The target was a STAS/SEC14 domain-containing protein from Bacteriovoracales.

Target sequence: MFEVKESSANYLDVKVTGKVDKAEYRKILTELEDKLKFTDEVDLLVDMSDLDKMTFGAMWEDLKFDVKNFRVIRKFAIIGNEDDRGVLATISEPFVTDEARFFPISKVESARSWIK

Starting nanobody, numbered sequentially along the chain: QVQLVESGGGLVRPGGSLRLSCAASGSGFADLVLGWYRQAPGKQRELVARINTEGDTEYADSVKGRFTISRDNAKNAVYLQMNSLKPEDTAVYYCNAYPKRRADDQYWGQGTQVTVSS

Predicted complex (target, then binder):
Amino acid sequence: MFEVKESSANYLDVKVTGKVDKAEYRKILTELEDKLKFTDEVDLLVDMSDLDKMTFGAMWEDLKFDVKNFRVIRKFAIIGNEDDRGVLATISEPFVTDEARFFPISKVESARSWIK
Amino acid sequence: QVQLVESGGGLVRPGGSLRLSCAASGSGFADLVLGWYRQAPGKQRELVARINTEGDTEYADSVKGRFTISRDNAKNAVYLQMNSLKPEDTAVYYCNAYPKRRADDQYWGQGTQVTVSS
């Protein structure tokens, strides 16, 4: 399930819970592509804190071929569980032109302060 | 490096039309994303419309179907055709430009007043 928390000209803030079907993530990709018509880079916050490891792995296998050429994220804030920090940071790096940062759930406001 | 001057604002009755113009000076106009923003008293500045270098457009939901943005790179100008004007369209309208690769490098005009009133 995707929930768009904020969408502005150069910024997208989403929360992911449970499993995301293909239609839902394609809508998010379409929103990113629409922003890229007006800017070369976007700032992205993704809250994955309610996403389990099994759902994350399945979601990533579906997504990675659709996004393999997207190096368009300037700042990437990832909110998640601490035991997934290394994996989340590693898979985000190919898409980022400036910086990706991981934030635990307890620091969600720090993530929003940093990226804005 | 880029200076923007708006014109075409004024007083119009509801249902009327206005055309805003923005003349740009400086180099590199063809490489800029261009836009119109507006600010009503007591409100935050909001995007009305923008147009990229390829002619793709984006509009605020409140103006879709009534407003049209266009650009003329030969004249270094961007336009906003405003039809079916409503009192809630009353605001100062600002011309905006920025390079797509550096969207934080924004240029702004001084603004032109649009007043929609009977």
């Amino acid at each position: 399930m995707f929930e768009v928390k904020e969408s502005s000209a150069n910024y997208l803030d989403v929360k992911v819970t449970g499993k995301v079907d293909k239609a839902e993530y394609r809508k998010i990709l379409t929103e990113l592509e629409d922003k890229l018509k007006f800017t070369d880079e976007v700032d992205l916050l993704v809250d994955m804190s309610d996403l389990d490891k099994m759902t994350f792995g399945a979601m990533w296998e579906d997504l990675k071929f659709d996004v393999k050429n997207f190096r368009v994220i300037r700042k990437f804030a990832i909110i998640g569980n601490e035991d997934d920090r290394g994996v989340l940071a590693t898979i985000s790096e190919p898409f980022v032109t400036d910086e990706a940062r991981f934030f635990p759930i307890s620091k969600v406001e720090s993530a929003r302060s940093w990226i804005k | 490096q880029v200076q923007l001057v708006e014109s075409g604002g004024g007083l119009v009755r509801p249902g009327g039309s206005l055309r805003l113009s923005c003349a740009a000076s400086g180099s590199g106009f063809a490489d800029l994303v261009l836009g119109w923003y507006r600010q009503a008293p007591g409100k935050q500045r909001e995007l009305v419309a923008r147009i990229n270098t390829e002619g793709d457009t984006e509009y605020a939901d409140s103006v879709k179907g009534r407003f049209t943005i266009s650009r003329d790179n030969a004249k270094n100008a961007v336009y906003l055709q405003m039809n079916s004007l409503k009192p809630e369209d009353t605001a100062v309208y600002y011309c905006n430009a920025y390079p797509k690769r550096r969207a934080d490098d924004q240029y702004w005009g001084q603004g032109t007043q649009v007043t929609v009133s009977s």

All structures and binding effects described here were computed, and none was measured.

In the first round, introducing D104->Y into the binder's CDR3 raised its predicted affinity. The aspartate had formed a salt bridge with target R74. The tyrosine gave up that charge pair but lay against target N10, E41, D43 and R74, hydrogen bonding to D43 and the N10 backbone. Binder L47, D56 and A103 also settled against target A9, F38 and T39, respectively. This broader fit probably outweighed the lost salt bridge, and the variant became the baseline.

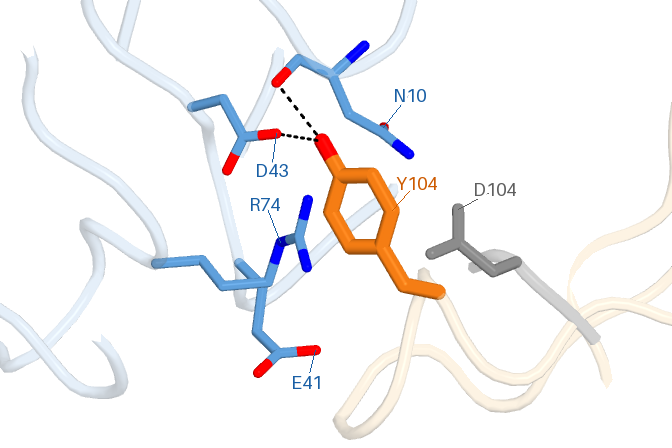
D104->Y beside target N10, E41, D43 and R74, with the old side chain gray, the new one orange and target residues blue. Only one of the repeated predictions is pictured each time, with dashes for its possible hydrogen bonds; some don't hold up in repeat predictions, and the text doesn't count them.

With D56->Q in CDR2, the target was predicted to be engaged about as well as by the baseline. The aspartate had rested against target F38, whereas glutamine only grazed K37 and F38. Neither the charge nor that contact seemed to matter much, and the baseline kept D56.

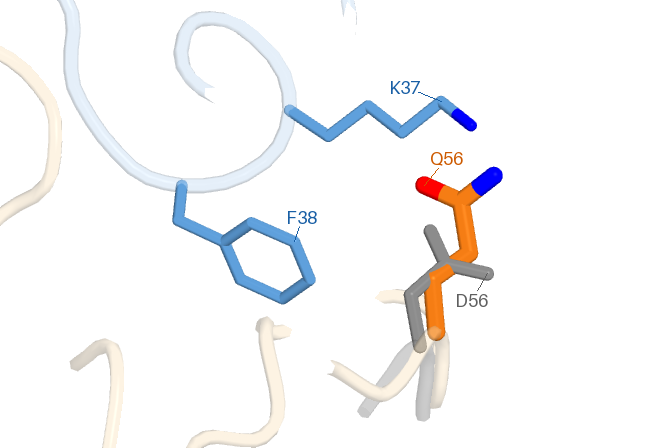
D56->Q beside target K37 and F38.

With I51->Q, T57->S, K100->D and Y104->L together, the modelled complex seemed far more loosely bound, and the binder could not be placed reliably. Binder I51 and T57 had only brushed target F38, but K100 in CDR3 had hydrogen bonded to the target backbone at L36 and D40 and formed a salt bridge with D40. An aspartate there could have repelled D40, while leucine could not replace the hydrogen bonds of Y104. The round did not separate these effects.

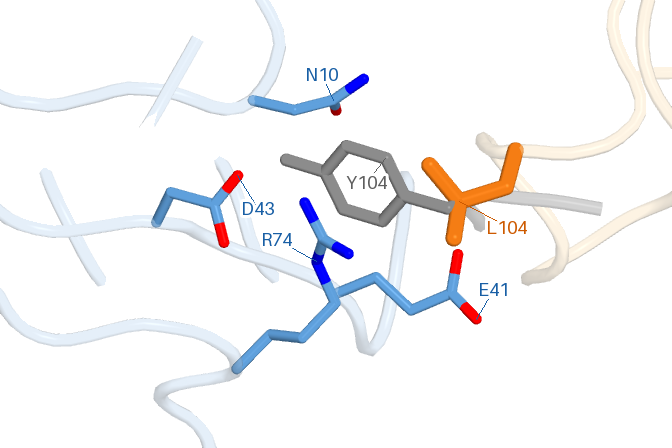
Y104->L beside target N10, E41, D43 and R74.

As for R50->D in CDR2, this binder was predicted to hold the target far more loosely. The arginine had lain against target A9 and F38 and hydrogen bonded to N10 and the A9 backbone. With aspartate, no dependable binding orientation emerged. A short acidic side chain presumably could not span those two parts of the target.

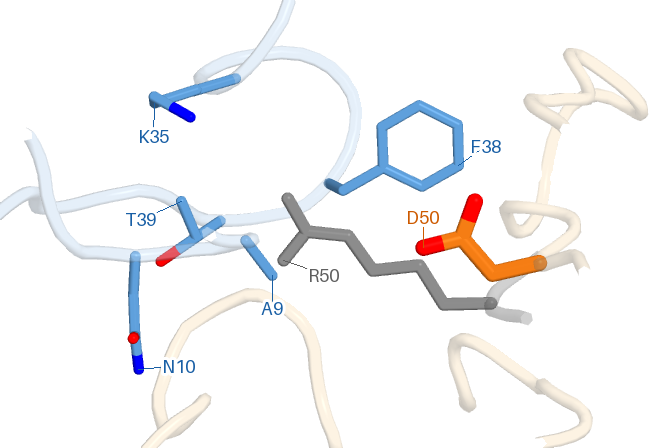
R50->D beside target A9, N10, K35, F38 and T39.

Introducing Y104->T lowered the expected affinity. Threonine touched only target R74, and the supporting contacts from binder L47, D56 and A103 disappeared. It still offered a hydroxyl, but apparently on too short a side chain to reach target N10 or D43.

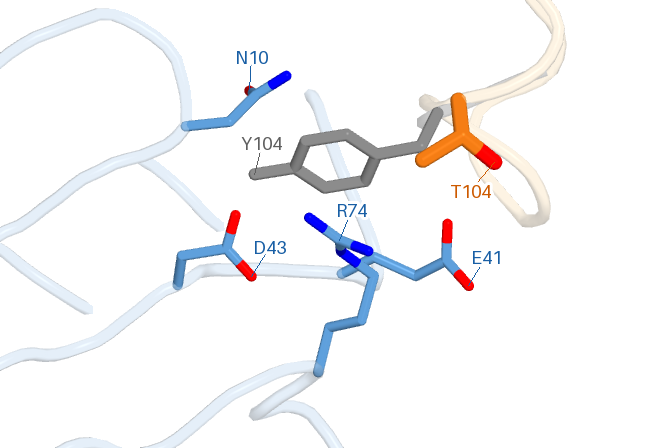
Y104->T beside target N10, E41, D43 and R74.

With V33->A in CDR1 and R50->F, I51->L and N52->S in CDR2, predicted engagement was far worse than the baseline's, with no credible placement of the binder. Binder V33, R50 and N52 had all nestled around target F38, and N52 had also hydrogen bonded to the target K37 backbone. Reshaping that cradle while removing the arginine's hydrogen bonds was a likely cause, though no single mutation could be blamed.

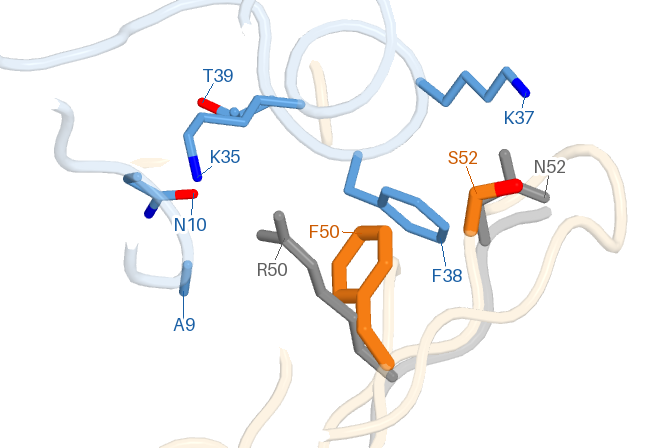
R50->F and N52->S, laid onto the earlier design's pose, beside target A9, N10, K35, K37, F38 and T39.

With L32->Y in CDR1, the computed complex seemed about as tightly bound as before. Although it neighboured binder V33, this position made no lasting target contact as either leucine or tyrosine, which probably explained the tolerance. The baseline was unchanged.

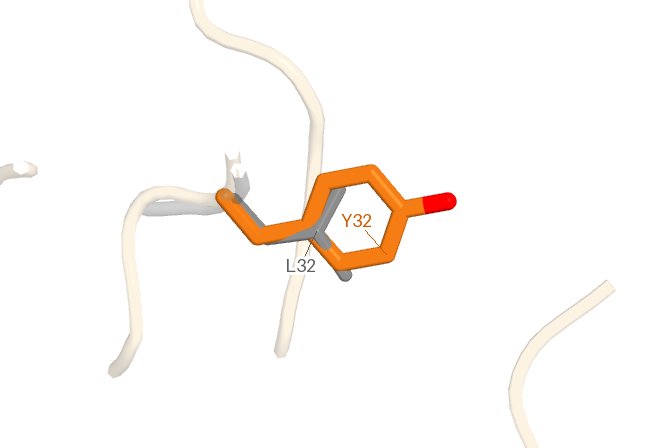
L32->Y, with no target residue close enough to be drawn.

The combination of T53->S, D56->M, R101->S and Y104->R was predicted to bind more loosely. Binder position 53 stayed out of contact, position 101 still only skimmed target D40 and E41, and M56 leaned on target K37 instead of F38. The likeliest culprit was R104, which lost the tyrosine's hydrogen bonds and brought a positive charge close to target R74, although it was not tested alone. Binder L47 and A103 lost contacts as well.

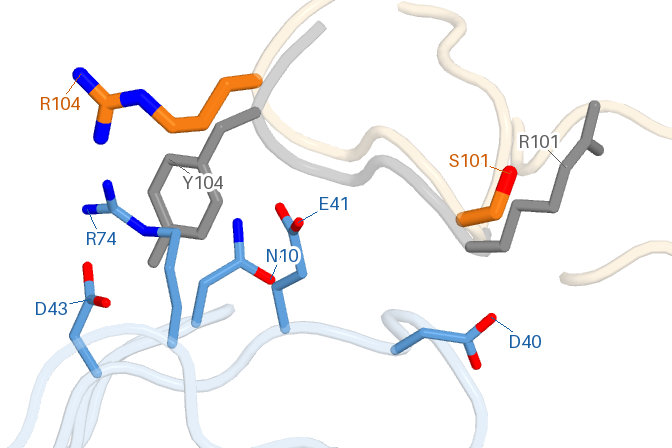
Y104->R and R101->S beside target N10, D40, E41, D43 and R74.

Introducing D56->E left the predicted affinity about where it was. Glutamate kept the negative charge but, like glutamine, made only glancing contact with target K37 and F38. This again suggested a permissive position at the interface's edge, and D56 stayed.

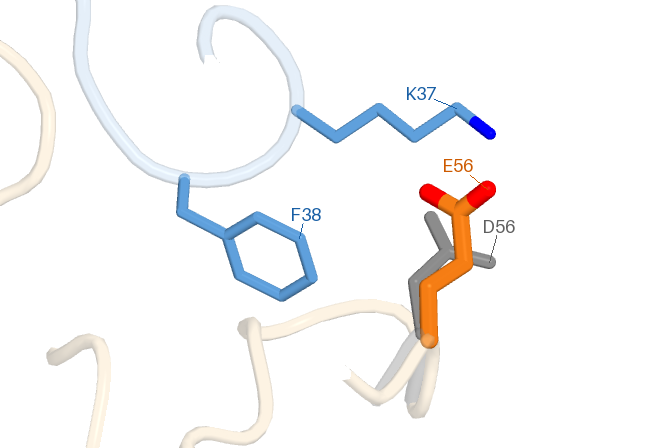
D56->E beside target K37 and F38.

With Y104->H in place, the modelled binder engaged the target about as well as the baseline did. Histidine no longer reached target N10, but it sat against E41 and R74 and hydrogen bonded to E41, D43 and R74. Another polar ring could apparently serve this patch through a different network, though the baseline retained tyrosine.

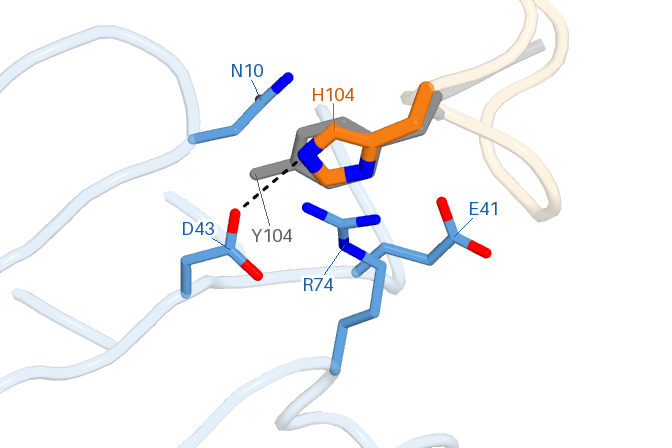
Y104->H beside target N10, E41, D43 and R74.

With E54->G, D56->Y, Y98->N and Y104->D, the predicted complex seemed far looser and had no trustworthy arrangement. Binder E54 had made no steady contact, and position 56 had tolerated other changes, so suspicion fell on CDR3. Y98 had hydrogen bonded to the target F38 backbone, which the shorter asparagine might not reach, and D104 undid the first round's mutation.

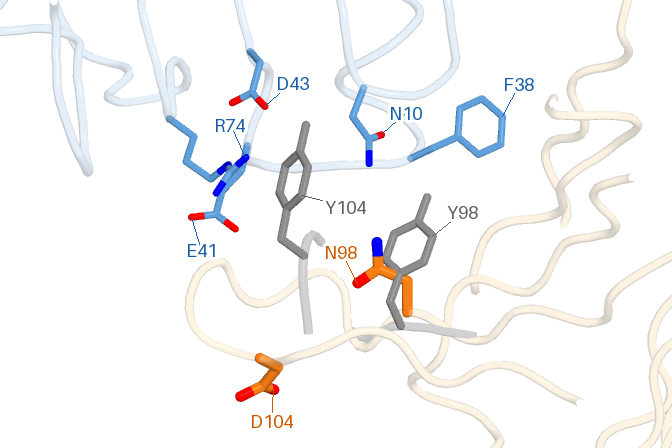
Y104->D and Y98->N, laid onto the earlier design's pose, beside target N10, F38, E41, D43 and R74.

Taken alone, Y104->L gave a binder expected to hold the target more loosely. Leucine contacted only target R74 and made no hydrogen bonds, while binder A103 came away from target T39. Hydrophobic bulk alone seemed a poor match for this polar, charged patch.

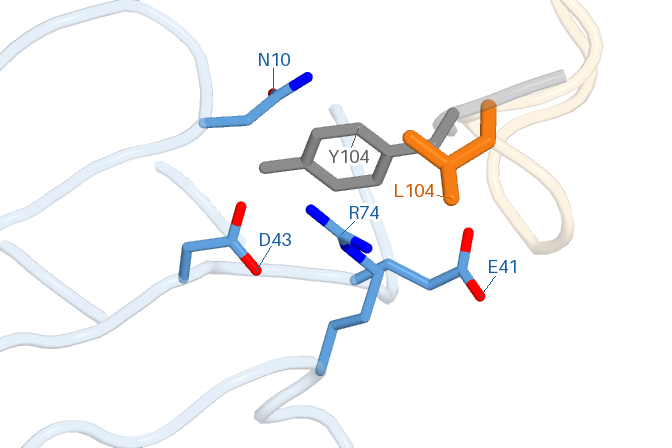
Y104->L beside target N10, E41, D43 and R74.

Introducing R50->S, N52->Y, E58->V and K100->Y lowered the computed affinity. All four original residues had touched target F38, and without them the nanobody adopted a different pose. Binder S50 and Y52 hydrogen bonded to target E82, with V58 alongside, while Y52 also met target P104 and Y100 met target R101. These contacts apparently did not make up for leaving the original site.

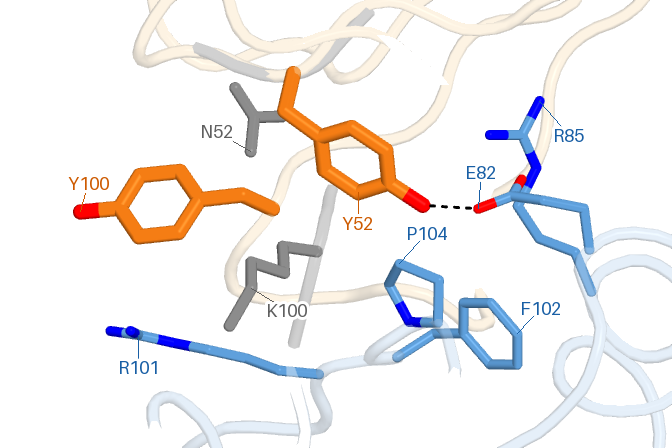
K100->Y and N52->Y, with the old binder laid onto the new pose, beside target E82, R85, R101, F102 and P104.

With L32->Y, D56->Q, P99->L and R102->N in place, the target was predicted to be engaged better than by the baseline, and all four mutations were carried forward. Only Q56 made steady contact, resting on target K37 where aspartate had met F38, and N102 lost the arginine's faint touch on target E41. Nearby, binder Y104 shifted its hydrogen bond from the target D43 side chain to its backbone, K100 left target F38, and A103 lost a backbone hydrogen bond to target E41.

These contacts did not readily explain the gain. Since L32->Y and D56->Q had each been neutral alone, the CDR3 mutations may have helped, perhaps because removing proline let the loop settle differently, but neither was tested separately.

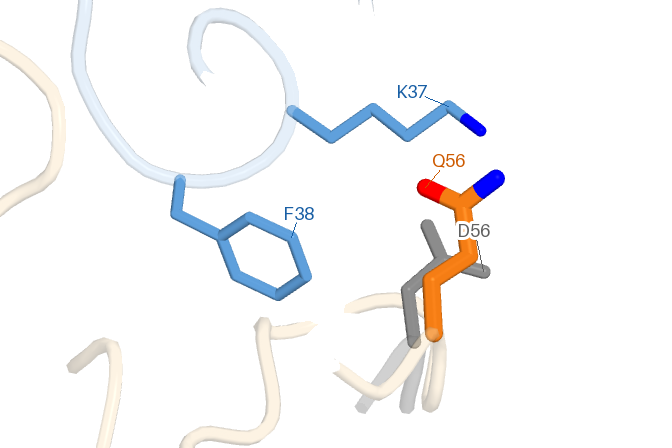
D56->Q beside target K37 and F38.

Under Q106->R in CDR3, predicted binding was impaired relative to this new baseline. Both glutamine and arginine merely brushed target N10, so the contacts left the loss unexplained.

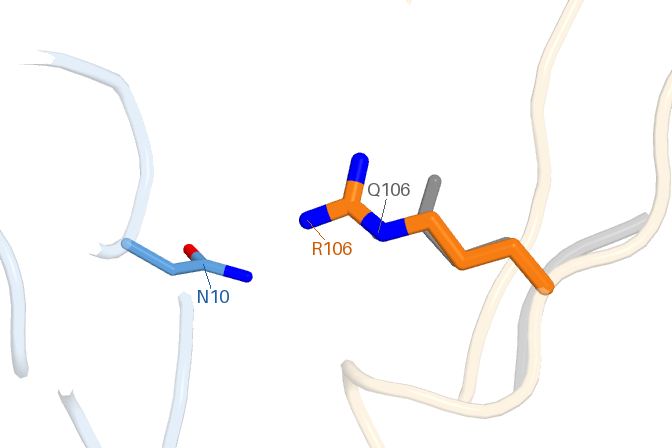
Q106->R beside target N10.

With E54->K, Y98->E, R101->S and Y104->D, the binder was predicted to hold the target far more loosely, and its position became uncertain. Binder E54 and R101 had made little or no contact, whereas both tyrosines had hydrogen bonded to the target backbone. Replacing them with acids removed two rings and plausibly added repulsion near target E41 and D43, though the individual costs were unresolved.

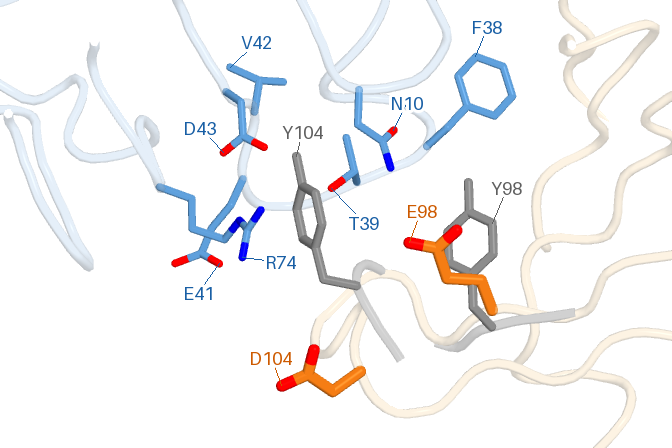
Y104->D and Y98->E, laid onto the earlier design's pose, beside target N10, F38, E41, D43 and R74.

Introducing E58->R into CDR2 lowered the predicted affinity sharply. The arginine kept glutamate's contact with target F38 and even formed salt bridges with target E31 and D34, while CDR3 gained some contacts. However, binder R50 lost its hydrogen bonds to target A9 and N10, and L47 left A9. Possibly E58 had helped position R50, and a second arginine disturbed it.

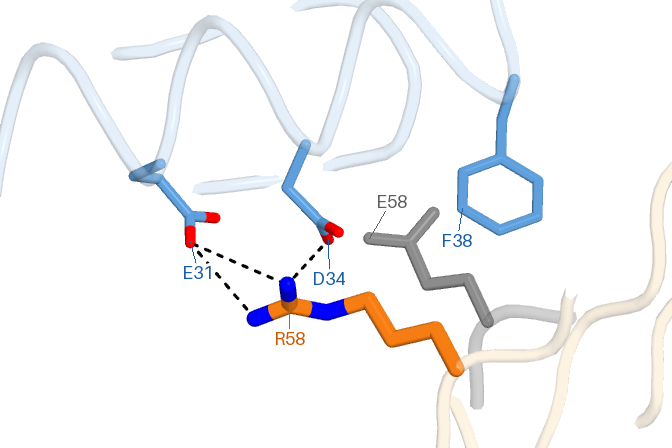
E58->R beside target E31, D34 and F38.

The best design overall carried L32->Y, D56->Q, P99->L, R102->N and D104->Y. It was predicted to bind far better than the starting nanobody, with moderate confidence in the modelled interface.

Final sequence: QVQLVESGGGLVRPGGSLRLSCAASGSGFADYVLGWYRQAPGKQRELVARINTEGQTEYADSVKGRFTISRDNAKNAVYLQMNSLKPEDTAVYYCNAYLKRNAYDQYWGQGTQVTVSS

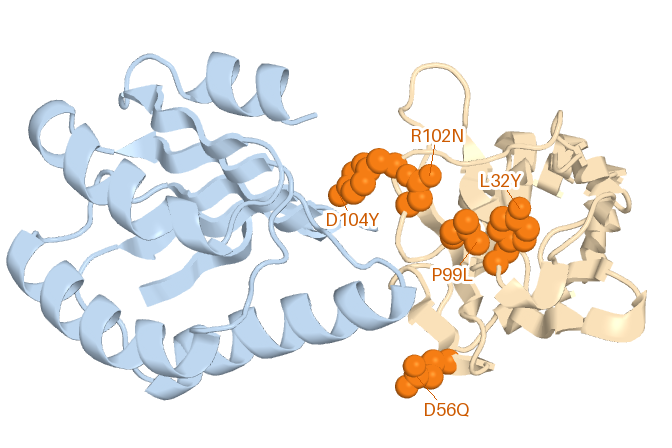
The final complex, with the target pale blue, the binder pale orange and side chains that differ from the start as orange spheres.

The predictions favored a binder that surrounded target F38 with V33, R50, N52 and E58, and held the target backbone from L36 to D40 through hydrogen bonds from N52, Y98 and K100. Long, positive side chains suited position 50, reaching target A9 and N10, and position 100, pairing with target D40. Of these binder residues, only R50 and E58 were tested individually. At position 104, the preference was for a ring able to hydrogen bond, tyrosine or histidine, over aspartate, threonine, leucine and probably arginine. Positions 32 and 56 tolerated the single mutations tried. The changes to avoid were charge reversal at 50 or 58, arginine at 106, and combinations that dismantled the F38 cradle or put acids at 98, 100 or 104.